A nanobody against a NIL domain-containing protein

The target was a NIL domain-containing protein from an unclassified Sphingopyxis: MTRQFRIVAYPDPQTLPRIIGVFAQRSLIPATLAARLCDGMVQIEVGFDDLDPATAAIVTAKLHEAVLVASARCDVIENAEDGCGAPATPTAAAA

The starting nanobody, numbered sequentially along its chain, was: QVQLQESGGGLVQPGGSLRLSCAASGSTSGINAMGWYRQAPGKQRELVAAINRKGSTDYADSVKGRFTISRDNAKNTVYLQMNSLKPEDTAVYYCTAVQKTEWTPYWGQGTQVTVSS

This is the structural model for those sequences.
Amino acid sequence: MTRQFRIVAYPDPQTLPRIIGVFAQRSLIPATLAARLCDGMVQIEVGFDDLDPATAAIVTAKLHEAVLVASARCDVIENAEDGCGAPATPTAAAA
Amino acid sequence: QVQLQESGGGLVQPGGSLRLSCAASGSTSGINAMGWYRQAPGKQRELVAAINRKGSTDYADSVKGRFTISRDNAKNTVYLQMNSLKPEDTAVYYCTAVQKTEWTPYWGQGTQVTVSS
């Protein structure tokens, strides 16, 4: 199971460095990273192959403290092999 | 659902001041981030200022030192104090709000600010 952070952030030159810094400060190495500017906001996806739920919750809370981060959540996605393979397809896991 | 209502726009001379307000209503308990964007005619929409629930702020370089964003969490209202206004600040100003775990932001209808001599 791959976990993916889905982050909506403000478009600022420091946005990506600061977000990636949250993961780096916890010694986490993303398996995948994607960012796109969409309709005035930066949409960022950061994937991990093996990330325990407790760590995911801590990182999510830390992301919410950053001024440039407007929202953050961590989802489980299916069909992810690893960061070196084909692009992952997000799972609609909301209940 | 969240609804955003902007106010405070208008016509002002260069060097003047305006204060914009944006009140959020509806399902507001989950709002983390609020901010202001602007869009001038023929230009892309750009971030002006942002503020989170704890009061941390960020500003575009073009407005730094002239604009101040602030927030009243009890009223779910964000303000933009605009001082030393210049003709290049002329734009429609949009309020935005983002819920803590949502992918899609809410946008206001916009308020016109015109700075002309």

None of these binders was made or assayed; structures and binding effects alike are predictions.

With serine in place of the binder's Ala50 and asparagine in place of Lys100, the interface was predicted to become weaker. Ser50 lay against target Tyr10, as alanine had. Lys100, in CDR3, had rested on target His64 and shared a backbone hydrogen bond with Ala72, whereas asparagine only grazed them. CDR2 also lost its hold on target Glu65 and Val67. New hydrogen bonds elsewhere apparently did not compensate, and the starting design remained the incumbent.

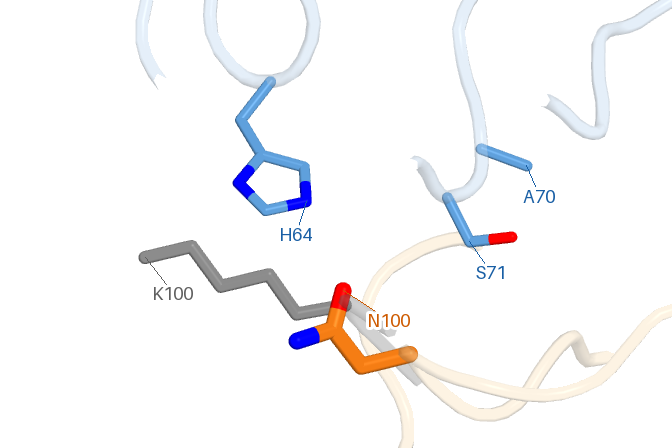
Asparagine in place of Lys100 near target His64, Ala70 and Ser71, with the old side chain gray, the new one orange and target residues blue. Each close-up shows one of several predicted models, with close polar atoms joined by dashes; the text follows the consensus of the predictions, so the two can differ.

Serine in place of Asp58 in the binder, compared with the incumbent, produced roughly equivalent predicted binding. This CDR2 aspartate had touched target Val67 and Leu68 while lying near the like charge of Asp12. Serine kept the contacts and removed the charge, which suggested that relieving the repulsion was worth little by itself. Aspartate stayed.

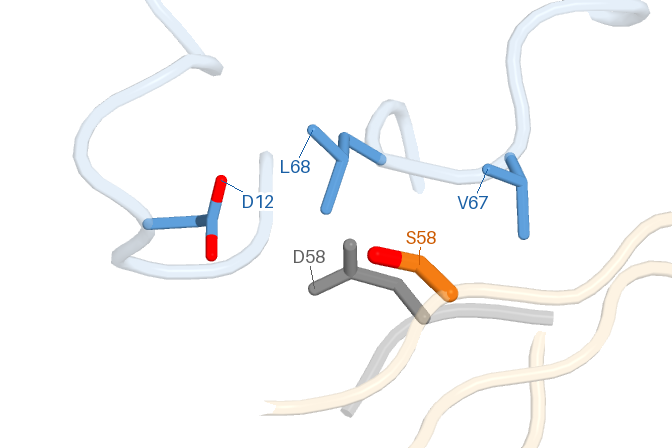
Serine in place of Asp58, with target Asp12, Val67 and Leu68.

With leucine in place of the binder's Trp103, modelled binding was better. The CDR3 tryptophan had spread over target Arg6, Val8, Gln43 and Glu45. Leucine kept Arg6 and Val8 and exchanged the others for Arg73. A compact aliphatic group may have fitted better among the valine and the hydrocarbon stems of the arginines on these strands. This mutant became the incumbent.

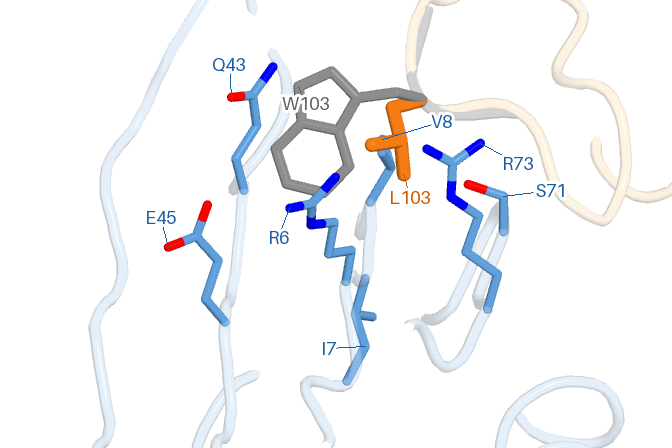
Leucine in place of Trp103, with target Arg6, Val8, Gln43, Glu45 and Arg73.

The mutant with threonine in place of Ala50 and proline in place of Val98 was predicted to bind far less strongly than the incumbent. Ala50 had met target Tyr10, and Val98 target Ala70, but the mutant could not be placed reliably on the target, so its contacts were unknown. Proline may have distorted the base of CDR3, or branched threonine crowded the tyrosine. Neither change was kept.

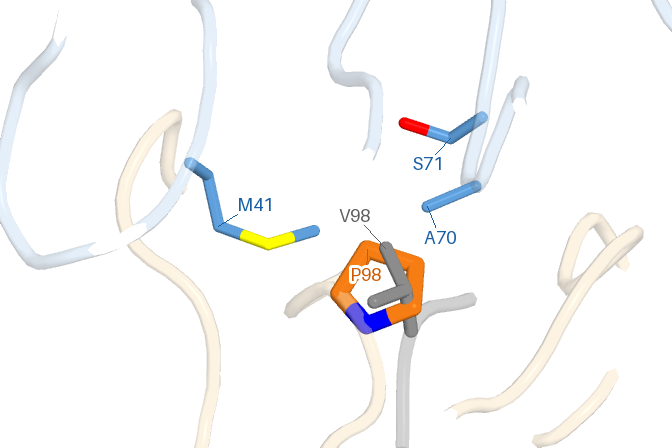
Proline in place of Val98, with target Met41, Ala70 and Ser71.

Predicted binding went down sharply with alanine in place of the binder's Thr57 and proline in place of Leu103. Position 57 only brushed target Val67, before and after. Proline, however, gave up leucine's close fit against target Arg6, Val8 and Arg73. That loss, perhaps compounded by a constrained backbone, seemed the likelier cause, and the incumbent stood.

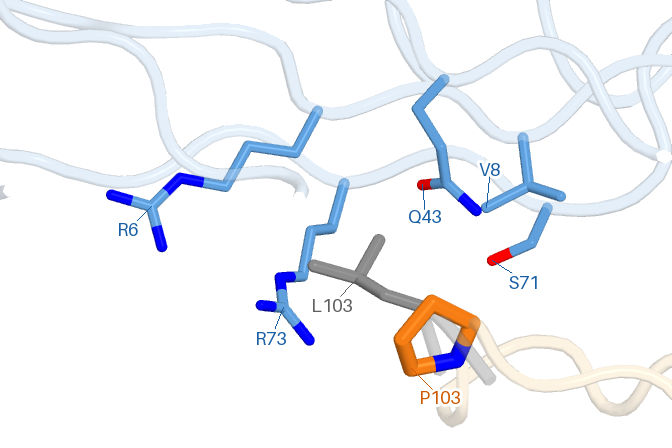
Proline in place of Leu103, with target Arg6, Val8, Gln43 and Arg73.

The computed affinity of the mutant with tyrosine in place of both Asp58 and Val98 came out ahead of the incumbent's. Tyr58 lay against target Tyr10 and Pro11, where aspartate had met Val67 and Leu68. Tyr98 kept valine's contact with target Ala70 and extended to Val8, Met41 and Ser71. The rings plausibly buried more nonpolar surface, although their contributions could not be separated. Around them, binder Asn32 gained a hydrogen bond to the backbone of target Val69, and binder Lys54 reached target Glu65. The binder's Ala33 and Tyr37 left target Tyr10, and Tyr37 moved its hydrogen bond from the backbone of target Gly40 to that of Asp39. Both tyrosines were carried forward with Leu103.

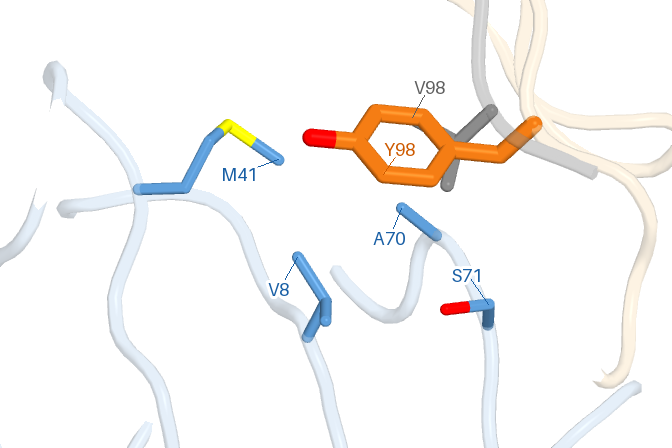
Tyrosine in place of Val98, with target Val8, Met41, Ala70 and Ser71.

With arginine in place of the binder's Tyr98 and asparagine in place of Leu103, the modelled interface became much weaker. Of the tyrosine's target partners, arginine retained only Val8. Asparagine also touched Val8 and formed hydrogen bonds to target Ser71 and the Arg6 backbone, but lost leucine's packing against Arg6 and Arg73. Polar groups must shed water to bind, and here they seemed a poor exchange for nonpolar contact. Both changes were dropped.

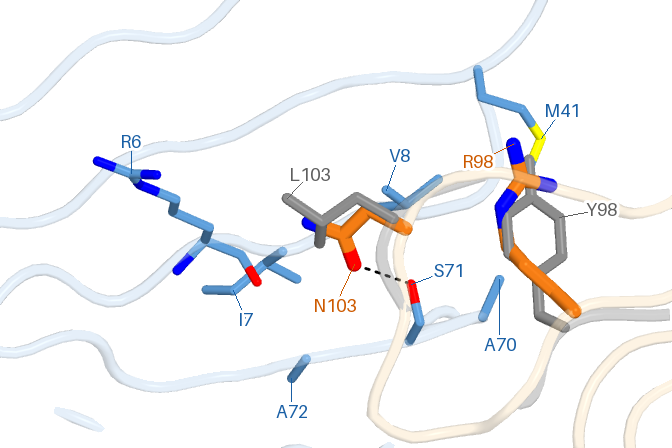
Arginine in place of Tyr98 and asparagine in place of Leu103, with target Arg6, Val8, Met41 and Ser71.

Methionine in place of Ser56 and threonine in place of Tyr58 in the binder produced looser predicted binding than the incumbent's. Methionine, like serine, touched target Val67 and found no new partner. Threonine still reached target Tyr10 but not Pro11. Aromatic rings stack well against proline, so that loss offered a reasonable explanation, though a cost from methionine was not excluded. The incumbent was retained.

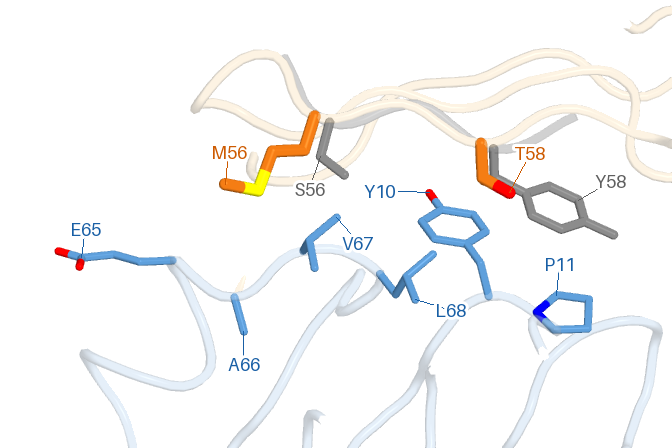
Methionine in place of Ser56 and threonine in place of Tyr58, with target Tyr10, Pro11 and Val67.

With glutamine in place of the binder's Ile51 and threonine in place of Ser56, computed binding was essentially unaffected. Position 51 stayed at the fringe of target Tyr10, and threonine took over serine's contact with target Val67. Binder Asn32 lost a hydrogen bond to the backbone of target His64 without evident net cost. The changes were not adopted.

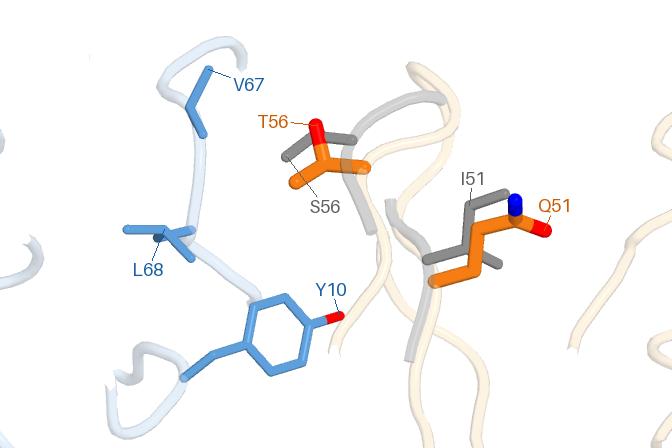
Glutamine in place of Ile51 and threonine in place of Ser56, with target Tyr10, Val67 and Leu68.

The mutant with glutamate in place of Tyr98 and asparagine in place of Thr101 was expected to bind much less strongly than the incumbent. Glutamate formed a hydrogen bond to target Ser71 and still touched Val8 and Ala70, but lost Met41. Position 101, previously marginal, gained a backbone hydrogen bond to target Arg73. The nanobody also shifted, parting its Tyr58 from target Tyr10 and breaking hydrogen bonds to the target backbone at Val69 and Asp39. As with arginine, a charge at position 98 probably suited the largely nonpolar patch poorly. The mutant was set aside.

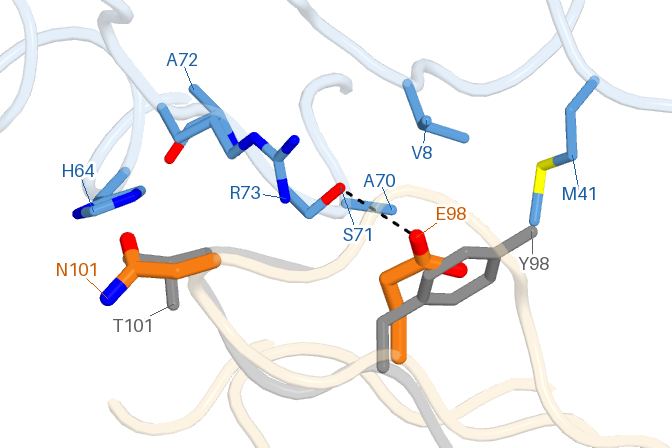
Glutamate in place of Tyr98 and asparagine in place of Thr101, with target Val8, Met41, Ser71 and Arg73.

With valine in place of the binder's Ala33 and tryptophan in place of Tyr98, predicted binding went down. Valine, in CDR1, added target Tyr10 to alanine's contact with Ala70, while tryptophan covered target Val8, Met41 and Ala70 but not Ser71. Binder Asn32 lost hydrogen bonds to the target backbone at His64 and Ala70, and binder Lys54 left target Glu65. Extra bulk at either position may have displaced these supporting contacts. Neither change was retained.

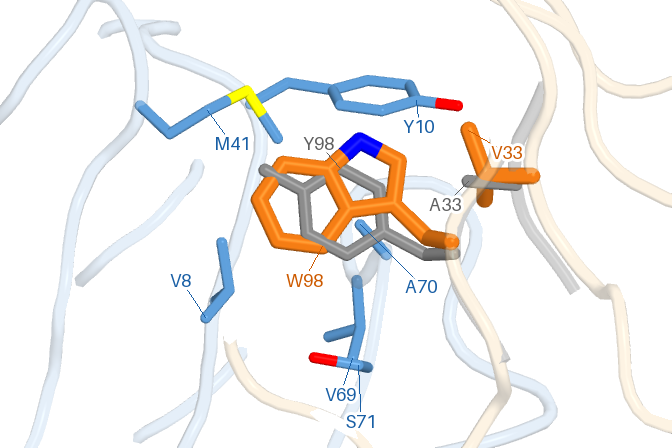
Valine in place of Ala33 and tryptophan in place of Tyr98, with target Val8, Tyr10, Met41 and Ala70.

The modelled affinity of the mutant with asparagine in place of Ala33 and isoleucine in place of Thr101 came out behind the incumbent's. Asparagine kept target Ala70 and added hydrogen bonds to Tyr10 and the backbone of Val67 and Val69. Isoleucine settled against target Arg73 and bonded to it through the backbone. These gains did not explain the result. The cost may have lain in burying an amide, or in the loss of a salt bridge between the binder's framework Arg45 and target Asp39. The incumbent stayed.

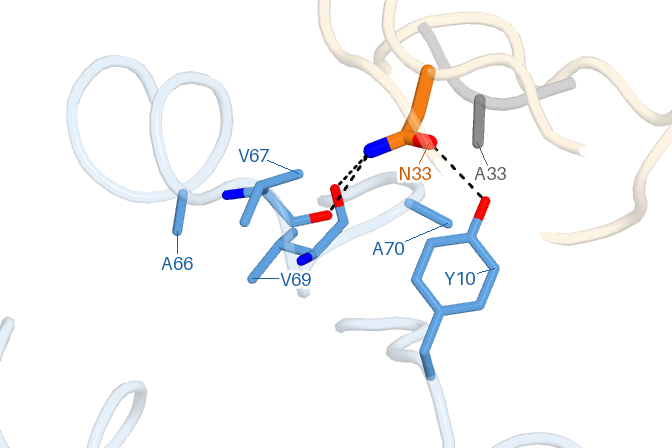
Asparagine in place of Ala33, with target Tyr10, Val67, Val69 and Ala70.

With glutamate in place of the binder's Lys54 and leucine in place of Ser56, the interface was computed to become weaker. Lysine had lain against target Glu65, whereas glutamate found no lasting partner, plausibly because the acids repelled each other. Leucine merely preserved the contact with target Val67, though its bulk may also have mattered. Both changes were discarded.

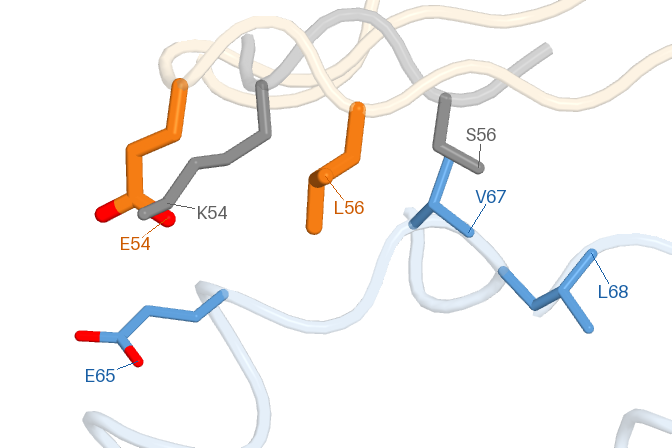
Glutamate in place of Lys54 and leucine in place of Ser56, with target Glu65, Val67 and Leu68.

Aspartate in place of Asn52 and arginine in place of Lys54 in the binder produced tighter predicted binding than the incumbent's. The hydrogen bond from position 52 moved from the backbone of target Ala66 to that of Leu68, and arginine bonded to the backbone of target Glu65, a residue that lysine had only leaned on. A carboxylate readily accepts hydrogen bonds from backbone amides and a guanidinium donates them to carbonyls, so the pair may have matched this target loop better. Binder Ala33 and Leu47 now met target Tyr10, binder Ser56 moved from target Val67 to Leu68, and binder Tyr98 released target Ser71. The mutant became the incumbent, with the credit belonging to the changes as a pair.

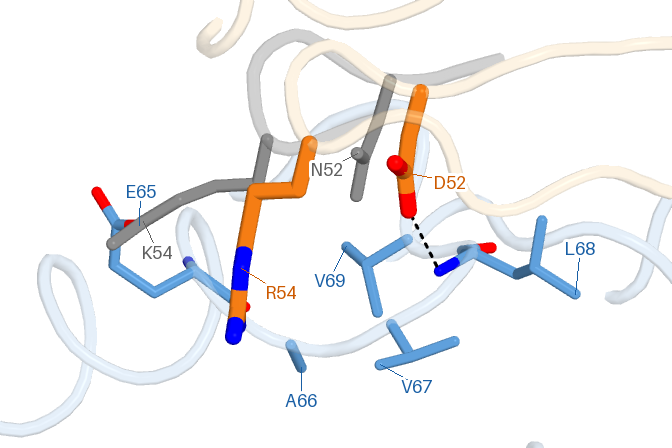
Aspartate in place of Asn52 and arginine in place of Lys54, with target Glu65, Ala66 and Leu68.

With proline in place of the binder's Ala50 and phenylalanine in place of Tyr58, modelled binding was worse. Local contacts gave no reason: proline still met target Tyr10, and phenylalanine matched tyrosine on target Tyr10, Pro11 and Leu68. Farther away, binder Tyr37 and Arg45 both lost their grip on target Asp39. Proline may have disturbed the strand leading into CDR2, but the missing hydroxyl was not tested separately. The incumbent was unchanged.

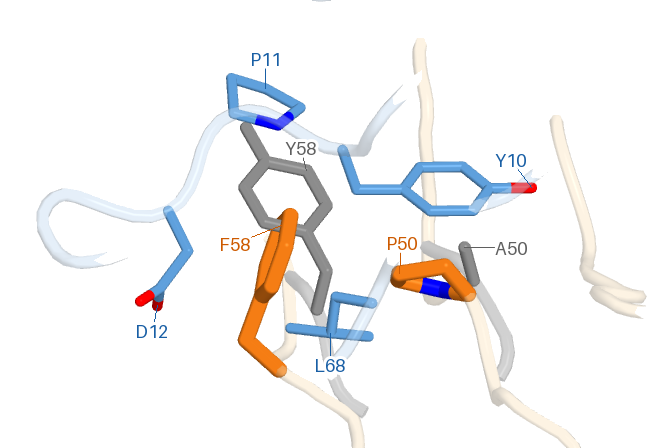
Proline in place of Ala50 and phenylalanine in place of Tyr58, with target Tyr10, Pro11 and Leu68.

The mutant with serine in place of Arg53 and arginine in place of Gln99 was predicted to bind about as strongly as the incumbent. Arg53 had only skimmed target His64 and Glu65, and serine made no persistent contact. Position 99 hardly reached target Ala70 and Ser71 with either side chain. Both positions appeared peripheral, and the changes were not kept.

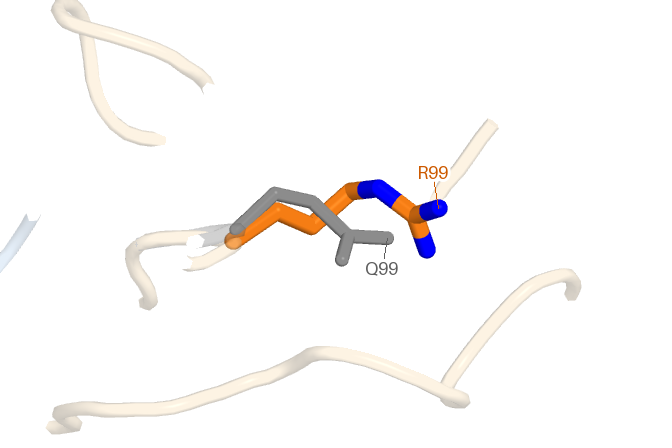
Arginine in place of Gln99, with no target residue near enough to be drawn.

The best design overall thus carried Asp52, Arg54, Tyr58, Tyr98 and Leu103. Its interface was modelled with confidence, and it was predicted to bind far better than the starting nanobody. Its sequence was: QVQLQESGGGLVQPGGSLRLSCAASGSTSGINAMGWYRQAPGKQRELVAAIDRRGSTYYADSVKGRFTISRDNAKNTVYLQMNSLKPEDTAVYYCTAYQKTELTPYWGQGTQVTVSS

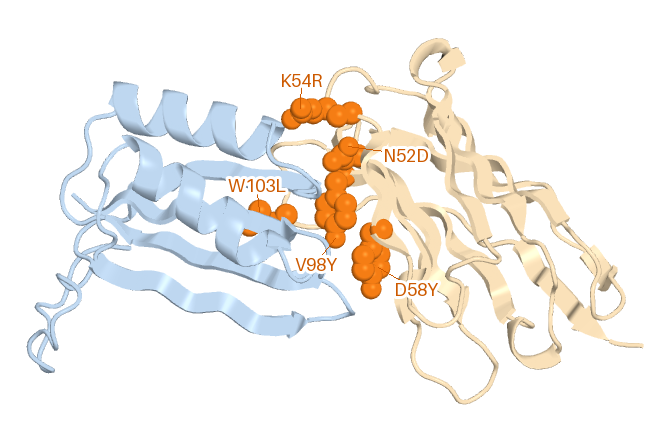
The whole final complex, with the target pale blue, the binder pale orange and the side chains that differ from the start as orange spheres.

The predictions favored a binder that covered the target's nonpolar patches with side chains of fitting size: tyrosine at 98 over target Val8, Met41 and Ala70, leucine at 103 against target Arg6, Val8 and Arg73, and tyrosine at 58 on target Tyr10, Pro11 and Leu68. They also favored aspartate at 52 with arginine at 54, bonded to the target backbone at Leu68 and Glu65. Only leucine's benefit was isolated. In support, binder Ala33 and Ala50 fitted against target Tyr10, binder Asn32, Lys100 and Glu102 made hydrogen bonds along the target segment from His64 to Ala72, and framework Tyr37 and Arg45 held target Asp39.

The binder features to avoid, each inferred from paired changes, were a charge at 98, a polar residue at 103, proline at 50, 98 or 103, an acid at 54, asparagine at 100, threonine at 58, tryptophan at 98, enlargement of Ala33 and long side chains at 56. Added hydrogen bonds did not rescue predicted binding when nonpolar packing or the hold on target Asp39 was lost.